An arginine on one helix of the target, a bacterial DNA-binding protein of the MmcQ/YjbR family, lay in the middle of the site, where the first two binding loops of the starting nanobody converged on it. Around it were methionines, leucines and a mixture of acidic and basic side chains, mostly on helices.

Target sequence: MRRDFSKTEALMTSLRALCANLPGSEEYVMVHHPAFRVGKKPFAIAGLADTREEPTLTINLGPMMQGELLDDPRFVRSPYIGRHGWVTVQAKALKKVELQRLVLDSWRRVASKKHLKERDGDGIEER

Starting nanobody: QVQLQESGGGLVQPGGSLRLSCAASGTENFSFNMGWYRQAPGKERELVASISYDGTTKYAESVEGRFTISRDNVKNTLYLQMNSLKPEDTAMYYCRDFLRGSWGQGTQVTVSS

Co-folded model of the target and the binder:
Amino acid sequence: MRRDFSKTEALMTSLRALCANLPGSEEYVMVHHPAFRVGKKPFAIAGLADTREEPTLTINLGPMMQGELLDDPRFVRSPYIGRHGWVTVQAKALKKVELQRLVLDSWRRVASKKHLKERDGDGIEER
Amino acid sequence: QVQLQESGGGLVQPGGSLRLSCAASGTENFSFNMGWYRQAPGKERELVASISYDGTTKYAESVEGRFTISRDNVKNTLYLQMNSLKPEDTAMYYCRDFLRGSWGQGTQVTVSS
Repeated sequence: MRRDFSKTEALMTSLRALCANLPGSEEYVMVHHPAFRVGKKPFAIAGLADTREEPTLTINLGPMMQGELLDDPRFVRSPYIGRHGWVTVQAKALKKVELQRLVLDSWRRVASKKHLKERDGDGIEER
Repeated sequence: QVQLQESGGGLVQPGGSLRLSCAASGTENFSFNMGWYRQAPGKERELVASISYDGTTKYAESVEGRFTISRDNVKNTLYLQMNSLKPEDTAMYYCRDFLRGSWGQGTQVTVSS
């Protein structure tokens, strides 16, 4: 069944607004999914649950955070990439502030020192 | 970079209570999940309790019912309320940000019989 990407519109609107404030972020297509990366490293992937056609968010929070989140029934190990710290959650299961925090956390894991300073230090050198 | 500072430890008698606090330095918020670990002399660090951004908690079996983890997302502060303390709770207690993996210096809890 071909996925209907129109159902990800609200999620993508939220992600675009959030990522506009995350230095170095770039929207792109990752294996047929809308996604975001920084320094060519993906940190957020939008998709659809196959059987329910519900928007999903897939993020990499590392194995320690993944271990904690997998006890929450909203989160599952991501197919194919889950052993690398990726989790998947239906977007509607998240409050807005939860979505924002998870995406920010994922971006922080892959952002460079320069991008982290740009967000936190407004480009000011801290030497 | 997040620097974590634990406080609130001390010496108490068995059955006593302590409240530990952990604050993050700078402008960075705690990550989605935070936790308390402890390390007794000669033992490995162990997870005591964790809490997610939405308030969902988990506890080690040895402390369940006696300890309560909580977080204040406005103050960016993590707490561990420890009641009915036992000598086996004696340890250095550390807060940890599960995204970053770094540790604070810890705060000592000593329960002497």

All structures and binding outcomes here came from computation, and none was measured. Numbering runs sequentially along each chain rather than by an antibody scheme, and every mutation refers to the binder. A script chose the mutations and applied them to the working design, the best one found up to that point.

Trial 1 combined p.Lys58Leu in CDR2 with p.Phe98Met and p.Leu99Phe in CDR3. Lys58 had formed salt bridges with the target's Glu68 and Asp71. Phe98 had rested on target Met64, Met65 and Glu68, and Leu99 on target Leu61, Asp105 and Arg109. Once these mutations were made, the predicted interaction was badly undermined. No reliable pose emerged, so new contacts could not be read. Lost charge pairing and altered packing were both plausible causes.

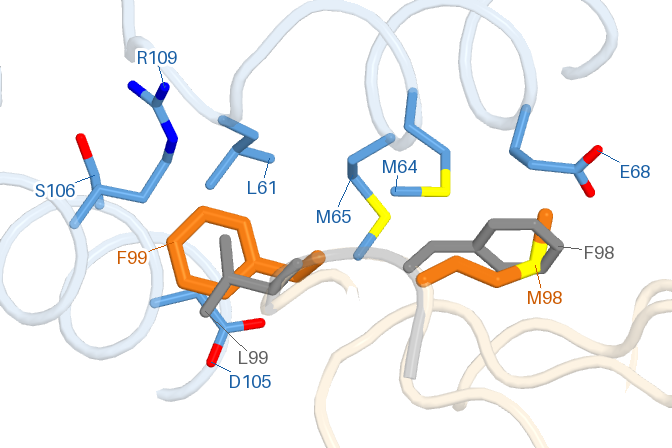
The p.Leu99Phe and p.Phe98Met side chains are overlaid on the earlier pose near target Leu61, Met64, Met65 and Arg109, with old side chains gray, new ones orange and target residues blue. Each close-up shows one of several predicted models, with close polar atoms joined by dashes; the text counts only contacts that most of the models share.

Trial 2 brought together p.Phe32Leu and p.Asn33Leu in CDR1 and p.Leu99Trp. Phe32 had nestled among the target's Met65, Leu69, Glu98, Arg101 and Leu102, with a backbone hydrogen bond to Asp105. Asn33 had lain against target Met65 and Glu68, and Leu99 against Leu61, Asp105 and Arg109. With these mutations, predicted binding weakened sharply, and the binder could not be placed with confidence. Leucine may have underfilled the space left by Phe32, or tryptophan may have crowded position 99, but the trial could not separate the effects.

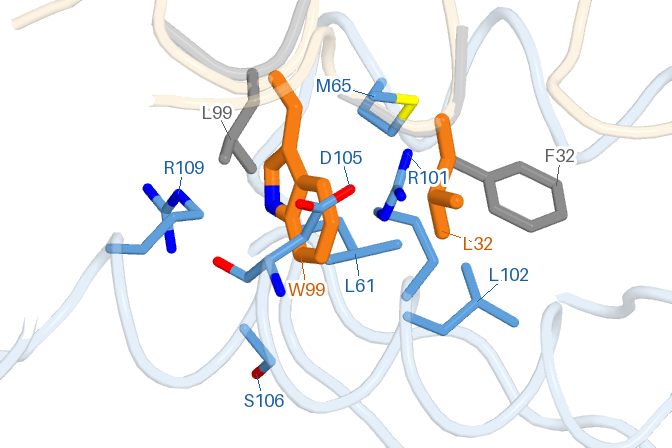
The p.Phe32Leu and p.Leu99Trp side chains are superimposed on the earlier pose among target Leu61, Met65, Arg101, Leu102 and Asp105.

Trial 3 tested p.Gly101Leu in CDR3, where the glycine had only grazed the target's Met64. Introducing it brought a steep decline in predicted binding and left the pose uncertain. So slight an original contact did not explain the result, though a branched, nonpolar side chain may have disturbed the loop.

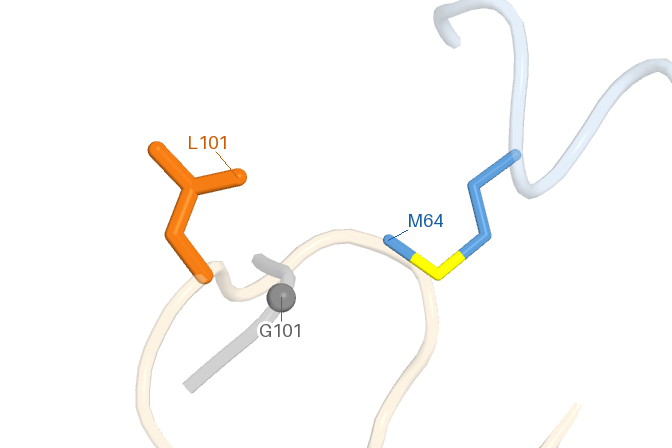
The p.Gly101Leu variant is laid onto the earlier pose beside target Met64.

Trial 4 made p.Asp54Gly and p.Thr56Arg in CDR2 and p.Arg100Leu in CDR3. Asp54 had formed a salt bridge with the target's Arg74 while sitting near the like-charged Glu98. Thr56 had made no lasting contact, and Arg100 had been close to another positive charge, target Arg108. For the complex, this combination was predicted to be strongly affinity-reducing, and no dependable pose resulted. Any relief from removing the like-charge pairs was apparently outweighed, although no single mutation could be blamed.

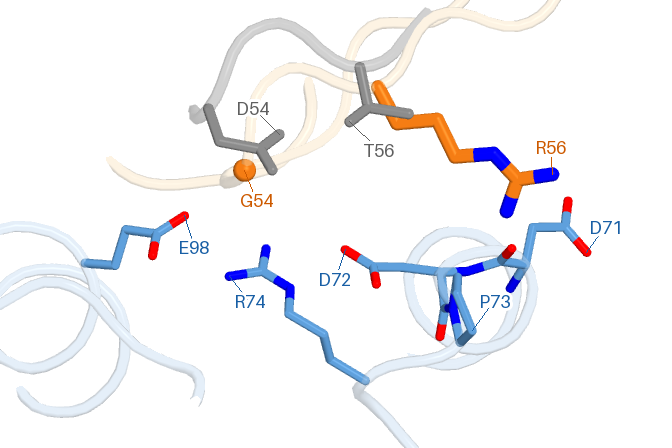
The p.Asp54Gly and p.Thr56Arg mutations are overlaid on the earlier pose near target Asp71, Arg74 and Glu98.

Trial 5 isolated p.Phe98Met, replacing the ring that lay across the target's Met64, Met65 and Glu68. Applied to the working design, it heavily disfavored modelled binding, again without a settled pose. Methionine is hydrophobic too, so the result suggested that this patch needed the broad, rigid face of a ring. This mutation alone could have accounted for the outcome of trial 1.

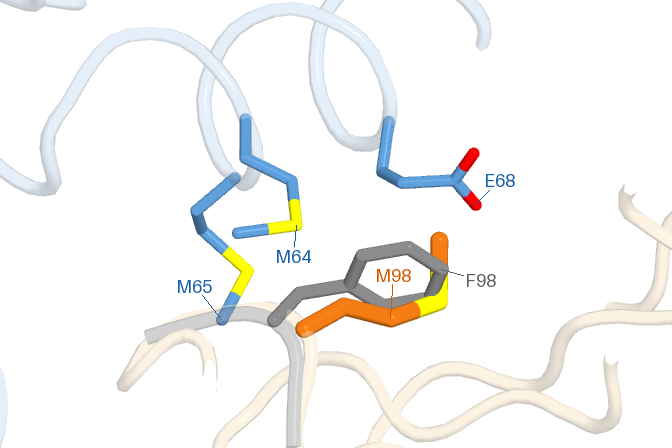
The p.Phe98Met side chain is superimposed on the earlier pose against target Met64, Met65 and Glu68.

Trial 6 joined p.Phe30Leu and p.Asn33Leu in CDR1 with p.Tyr53Phe in CDR2. Phe30 had hydrogen-bonded through its backbone to the target's Arg101. Asn33 had touched target Met65 and Glu68, and Tyr53 had leaned on Val97 and Arg101. For this variant, predicted binding improved, and it became the working design.

Leu30 kept the backbone bond, Leu33 kept the same neighbors, and Phe53 added contact with target Glu98. Elsewhere, Phe32 reached target Phe75, while Leu99 gained packing with Met65 and a backbone hydrogen bond to Arg109. Less polar side chains at positions 33 and 53 may have suited the methionine and valine they faced, but the credit belonged to the set as a whole.

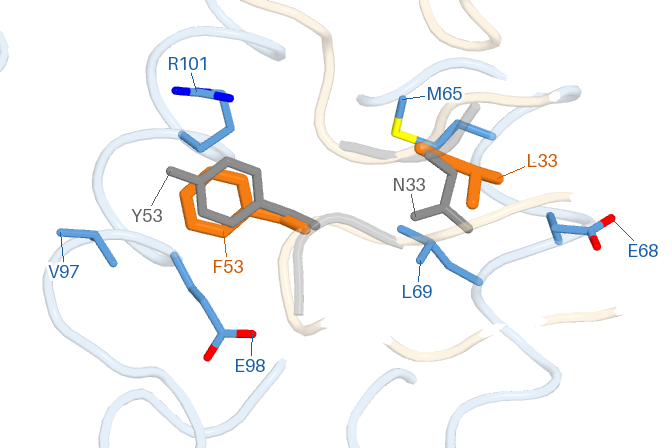
The p.Tyr53Phe and p.Asn33Leu side chains are shown with target Met65, Glu68, Val97, Glu98 and Arg101.

Trial 7 combined p.Phe32Leu, p.Lys58Ser and p.Phe98Tyr. Phe32 had filled the hollow around the target's Met65, Leu69, Phe75 and Leu102. Lys58 had paired with target Glu68 and Asp71, and Phe98 had covered Met64, Met65 and Glu68. Once these mutations were made, the modelled interaction was severely undermined, with no trustworthy pose. The variant had shrunk one hydrophobic contact, added a hydroxyl to another and removed the lysine's salt bridges, any of which might have been costly.

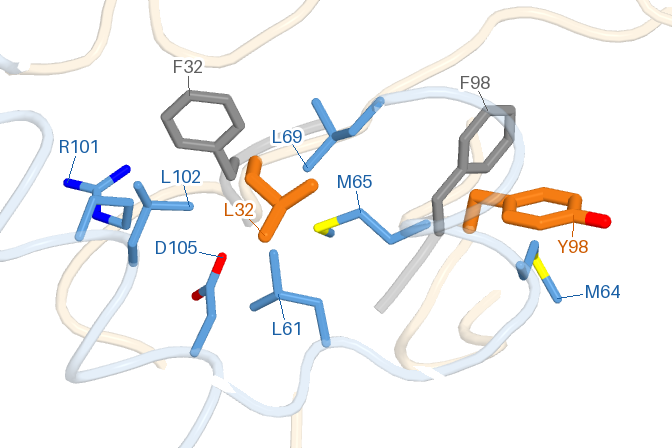
The p.Phe32Leu and p.Phe98Tyr side chains are laid onto the earlier pose near target Met64, Met65, Leu69 and Leu102.

Trial 8 tried p.Gly101Glu at the glycine that brushed the target's Met64. With this mutation, predicted binding improved, and the glutamate was carried forward. It made no persistent contact with the target, so the contacts did not explain the gain. Leucine had fared very differently here, which suggested that polarity or charge mattered, perhaps through loop shape or distant attraction to the target's arginines.

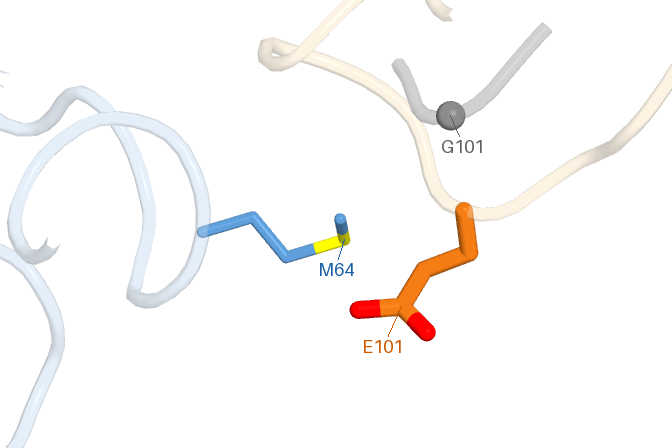
The p.Gly101Glu side chain is shown with target Met64.

Trial 9 made p.Glu28Asp and p.Asn29Arg in CDR1 and p.Ser50Tyr in CDR2. In the working design, Glu28 had formed a salt bridge with the target's Arg119, close to the like-charged Asp120. Asn29 had rested on target Arg101, and Ser50 had only skimmed Glu68. Introducing these mutations produced a large decline in predicted binding.

Asp28 kept the salt bridge and touched target Leu104, but Arg29 scarcely met Arg101. Tyr50 pressed against target Glu68, and the binder's Lys58 lost its salt bridge to that residue. The tyrosine may have displaced the lysine, and an arginine facing another arginine may have added to the cost.

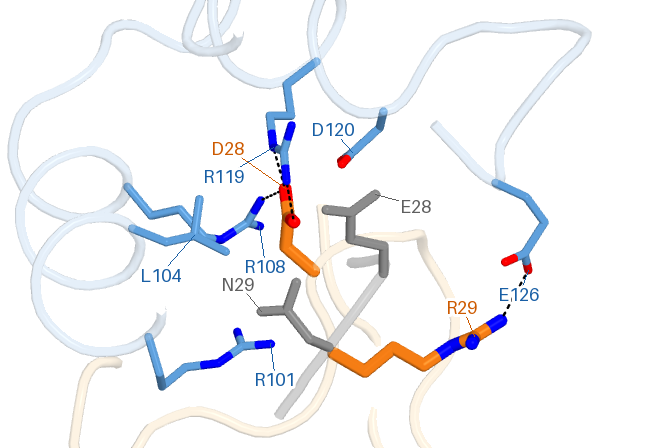
The p.Glu28Asp and p.Asn29Arg side chains are shown near target Arg101, Leu104, Arg119 and Asp120.

Trial 10 reversed a charge with p.Glu28Lys, replacing the glutamate that paired with the target's Arg119 beside Asp120. For the complex, this was predicted to be roughly affinity-neutral, and it was not kept. Lys28 hydrogen-bonded to the backbone of target Arg119 and lay against Asp120, while Asn29 gained contact with Leu104 and a hydrogen bond to Arg119. With both charges present on this part of the target, one set of modest interactions seemed to replace another.

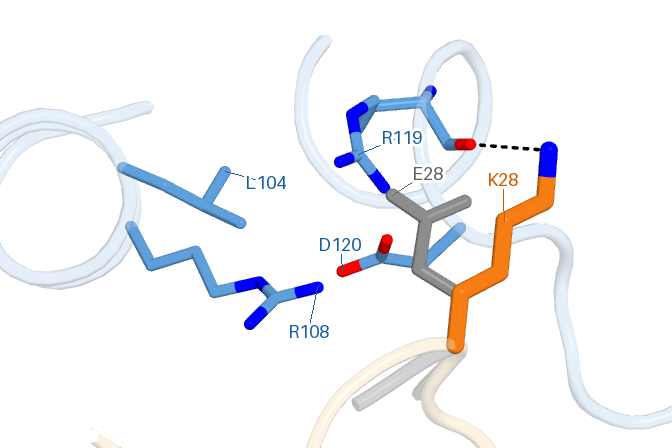
The p.Glu28Lys side chain is shown with target Leu104, Arg108, Arg119 and Asp120.

Trial 11 combined p.Gly26Tyr in CDR1 with p.Phe53Tyr and p.Leu99Asp. Gly26 had made only glancing contact with the target's Asp120, and Phe53 had lain on Val97 and Arg101. Leu99 had fitted against target Leu61, Met65, Asp105 and Arg109. Applied to the working design, the set strongly disfavored predicted binding and yielded no credible pose. Tyrosine at position 53 had been accommodated in the starting design, so suspicion fell more on the other mutations. Asp99 in particular would have put a negative charge beside hydrophobic residues and target Asp105.

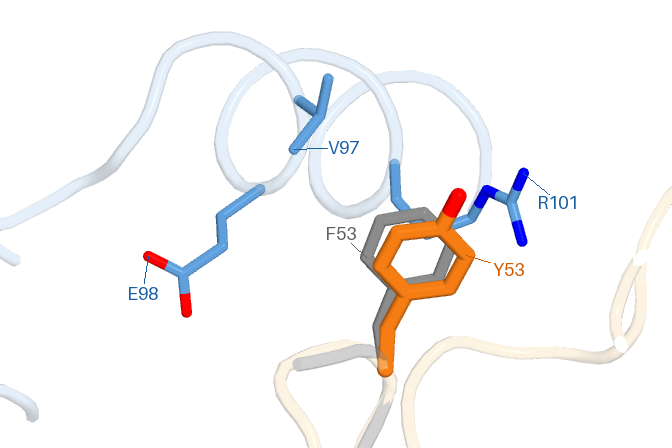
The p.Phe53Tyr side chain is overlaid on the earlier pose near target Val97, Glu98 and Arg101.

Trial 12 tested p.Glu28Ser, removing the charge that sat between the target's Arg119 and Asp120. For this variant, predicted binding persisted essentially unchanged, and the glutamate stayed. Ser28 hydrogen-bonded to target Arg108 and Asp120. These bonds, with the loss of a like-charge neighbor, probably offset the missing salt bridge.

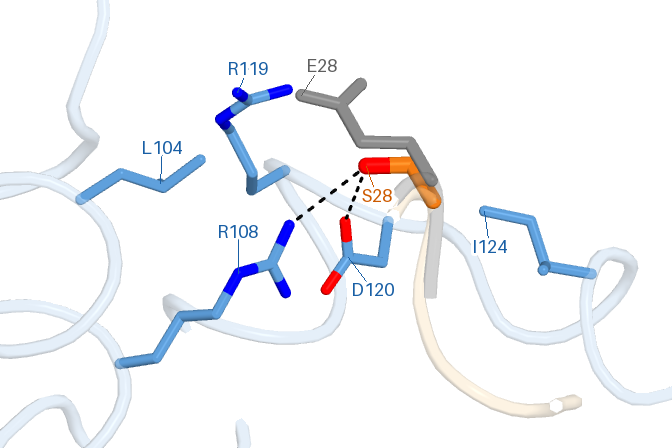
The p.Glu28Ser side chain is shown among target Arg108, Arg119, Asp120 and Ile124.

Trial 13 made p.Asp54Ser. In the working design, Asp54 no longer showed its early salt bridge with the target's Arg74 but still lay near the acidic Glu98. Once the mutation was made, the predicted interaction was strengthened, and the serine was carried forward. Ser54 touched target Glu98 and hydrogen-bonded to it, and Leu99 picked up contact with Arg108. The likely reason was that a repulsion had become a hydrogen bond, one that the glycine of trial 4 had no side chain to make.

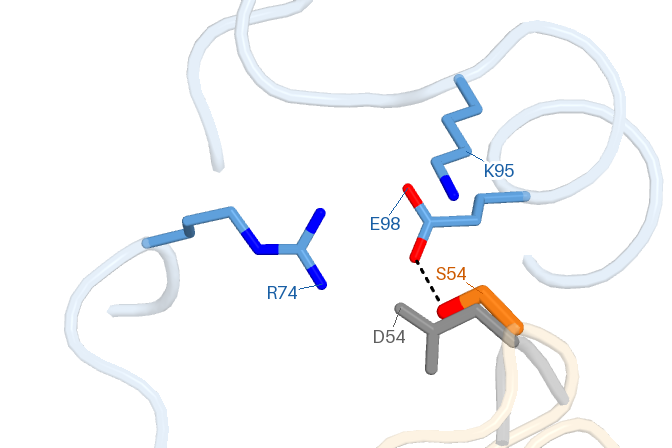
The p.Asp54Ser side chain is shown with target Arg74, Lys95 and Glu98.

Trial 14 revisited p.Glu28Lys in the updated working design, where Glu28 paired with the target's Arg119 and made a backbone hydrogen bond to Asp120. With this mutation, predicted binding held about steady, and it was not adopted. Lys28 again bonded to the backbone of target Arg119 and rested on Asp120, though close to the arginine's positive charge. Asn29 gained a backbone hydrogen bond to target Arg108, while Leu99 lost contact with it. Gains and losses appeared to cancel.

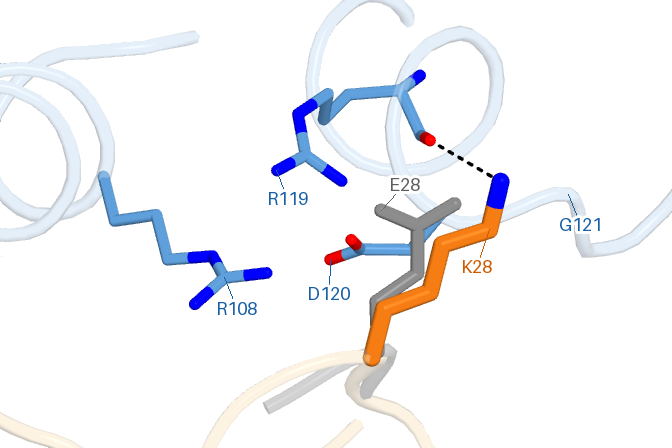
The p.Glu28Lys side chain is shown near target Arg108, Arg119, Asp120 and Gly121.

Trial 15 tried p.Phe32Arg, replacing the ring held among the target's Met65, Leu69, Glu98, Arg101 and Leu102. Introducing it caused a large drop in predicted binding, and no convincing pose remained. Although acidic residues were nearby, arginine would probably have buried a charge in a largely hydrophobic hollow, next to target Arg101.

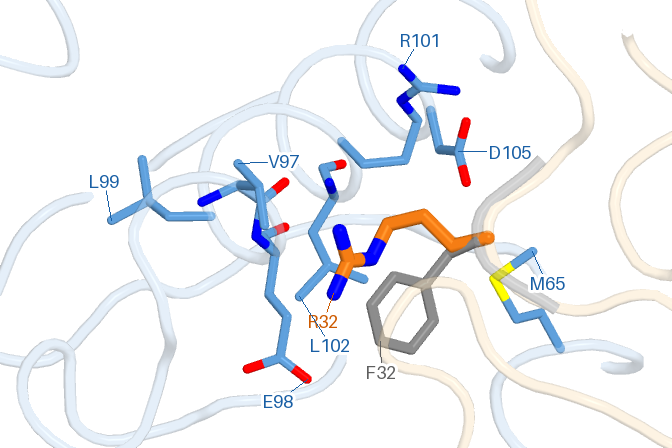
The p.Phe32Arg side chain is superimposed on the earlier pose among target Met65, Glu98, Arg101, Leu102 and Asp105.

Trial 16 tested p.Ser31Arg in CDR1, where the serine had lightly touched the target's Met65 and Asp105. For the complex, this was predicted to be a strongly affinity-reducing change, and the pose was unresolved. The serine's faint contacts offered little explanation, but there may have been no room for a long, charged side chain beside the binder's Phe32.

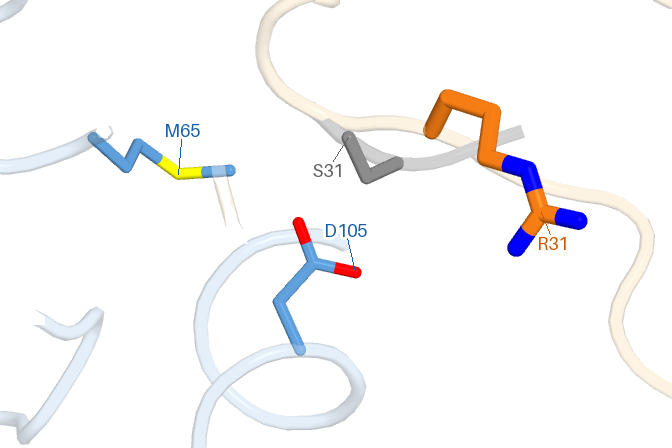
The p.Ser31Arg side chain is laid onto the earlier pose near target Met65 and Asp105.

The best design overall came from trial 13 and carried p.Phe30Leu, p.Asn33Leu, p.Tyr53Phe, p.Asp54Ser and p.Gly101Glu. Its modelled interface was confident, and it was predicted to bind far better than the starting nanobody.

Final sequence: QVQLQESGGGLVQPGGSLRLSCAASGTENLSFLMGWYRQAPGKERELVASISFSGTTKYAESVEGRFTISRDNVKNTLYLQMNSLKPEDTAMYYCRDFLRESWGQGTQVTVSS

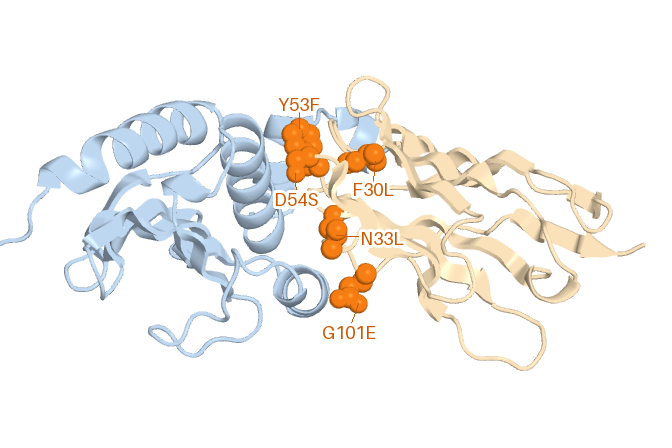
The whole final complex is shown with the target pale blue, the binder pale orange and the side chains that differ from the start as orange spheres.

The predictions favored a hydrophobic center built on the binder's Phe32, seated among the target's Met65, Leu69, Arg101 and Leu102, and on Phe98, lying across target Met64 and Met65. Leu33, Phe53 and Leu99 extended that surface. At its edge, the favored design had Lys58 facing target Glu68 and Asp71, and a small, neutral hydrogen-bond donor at position 54 facing Glu98. The evidence for positions 33, 53, 58 and 99 came only from combined mutations and was less certain. Glutamate was favored at binder position 101 for reasons the contacts left open, while position 28 accepted glutamate, lysine or serine about equally.

The predictions argued against arginine at binder positions 31 or 32, methionine at 98, leucine at 101 and an acid beside the target's Glu98. More tentatively, they discouraged shrinking Phe32, replacing Leu99 with an aromatic or acidic residue, and removing or crowding the salt bridges of Lys58.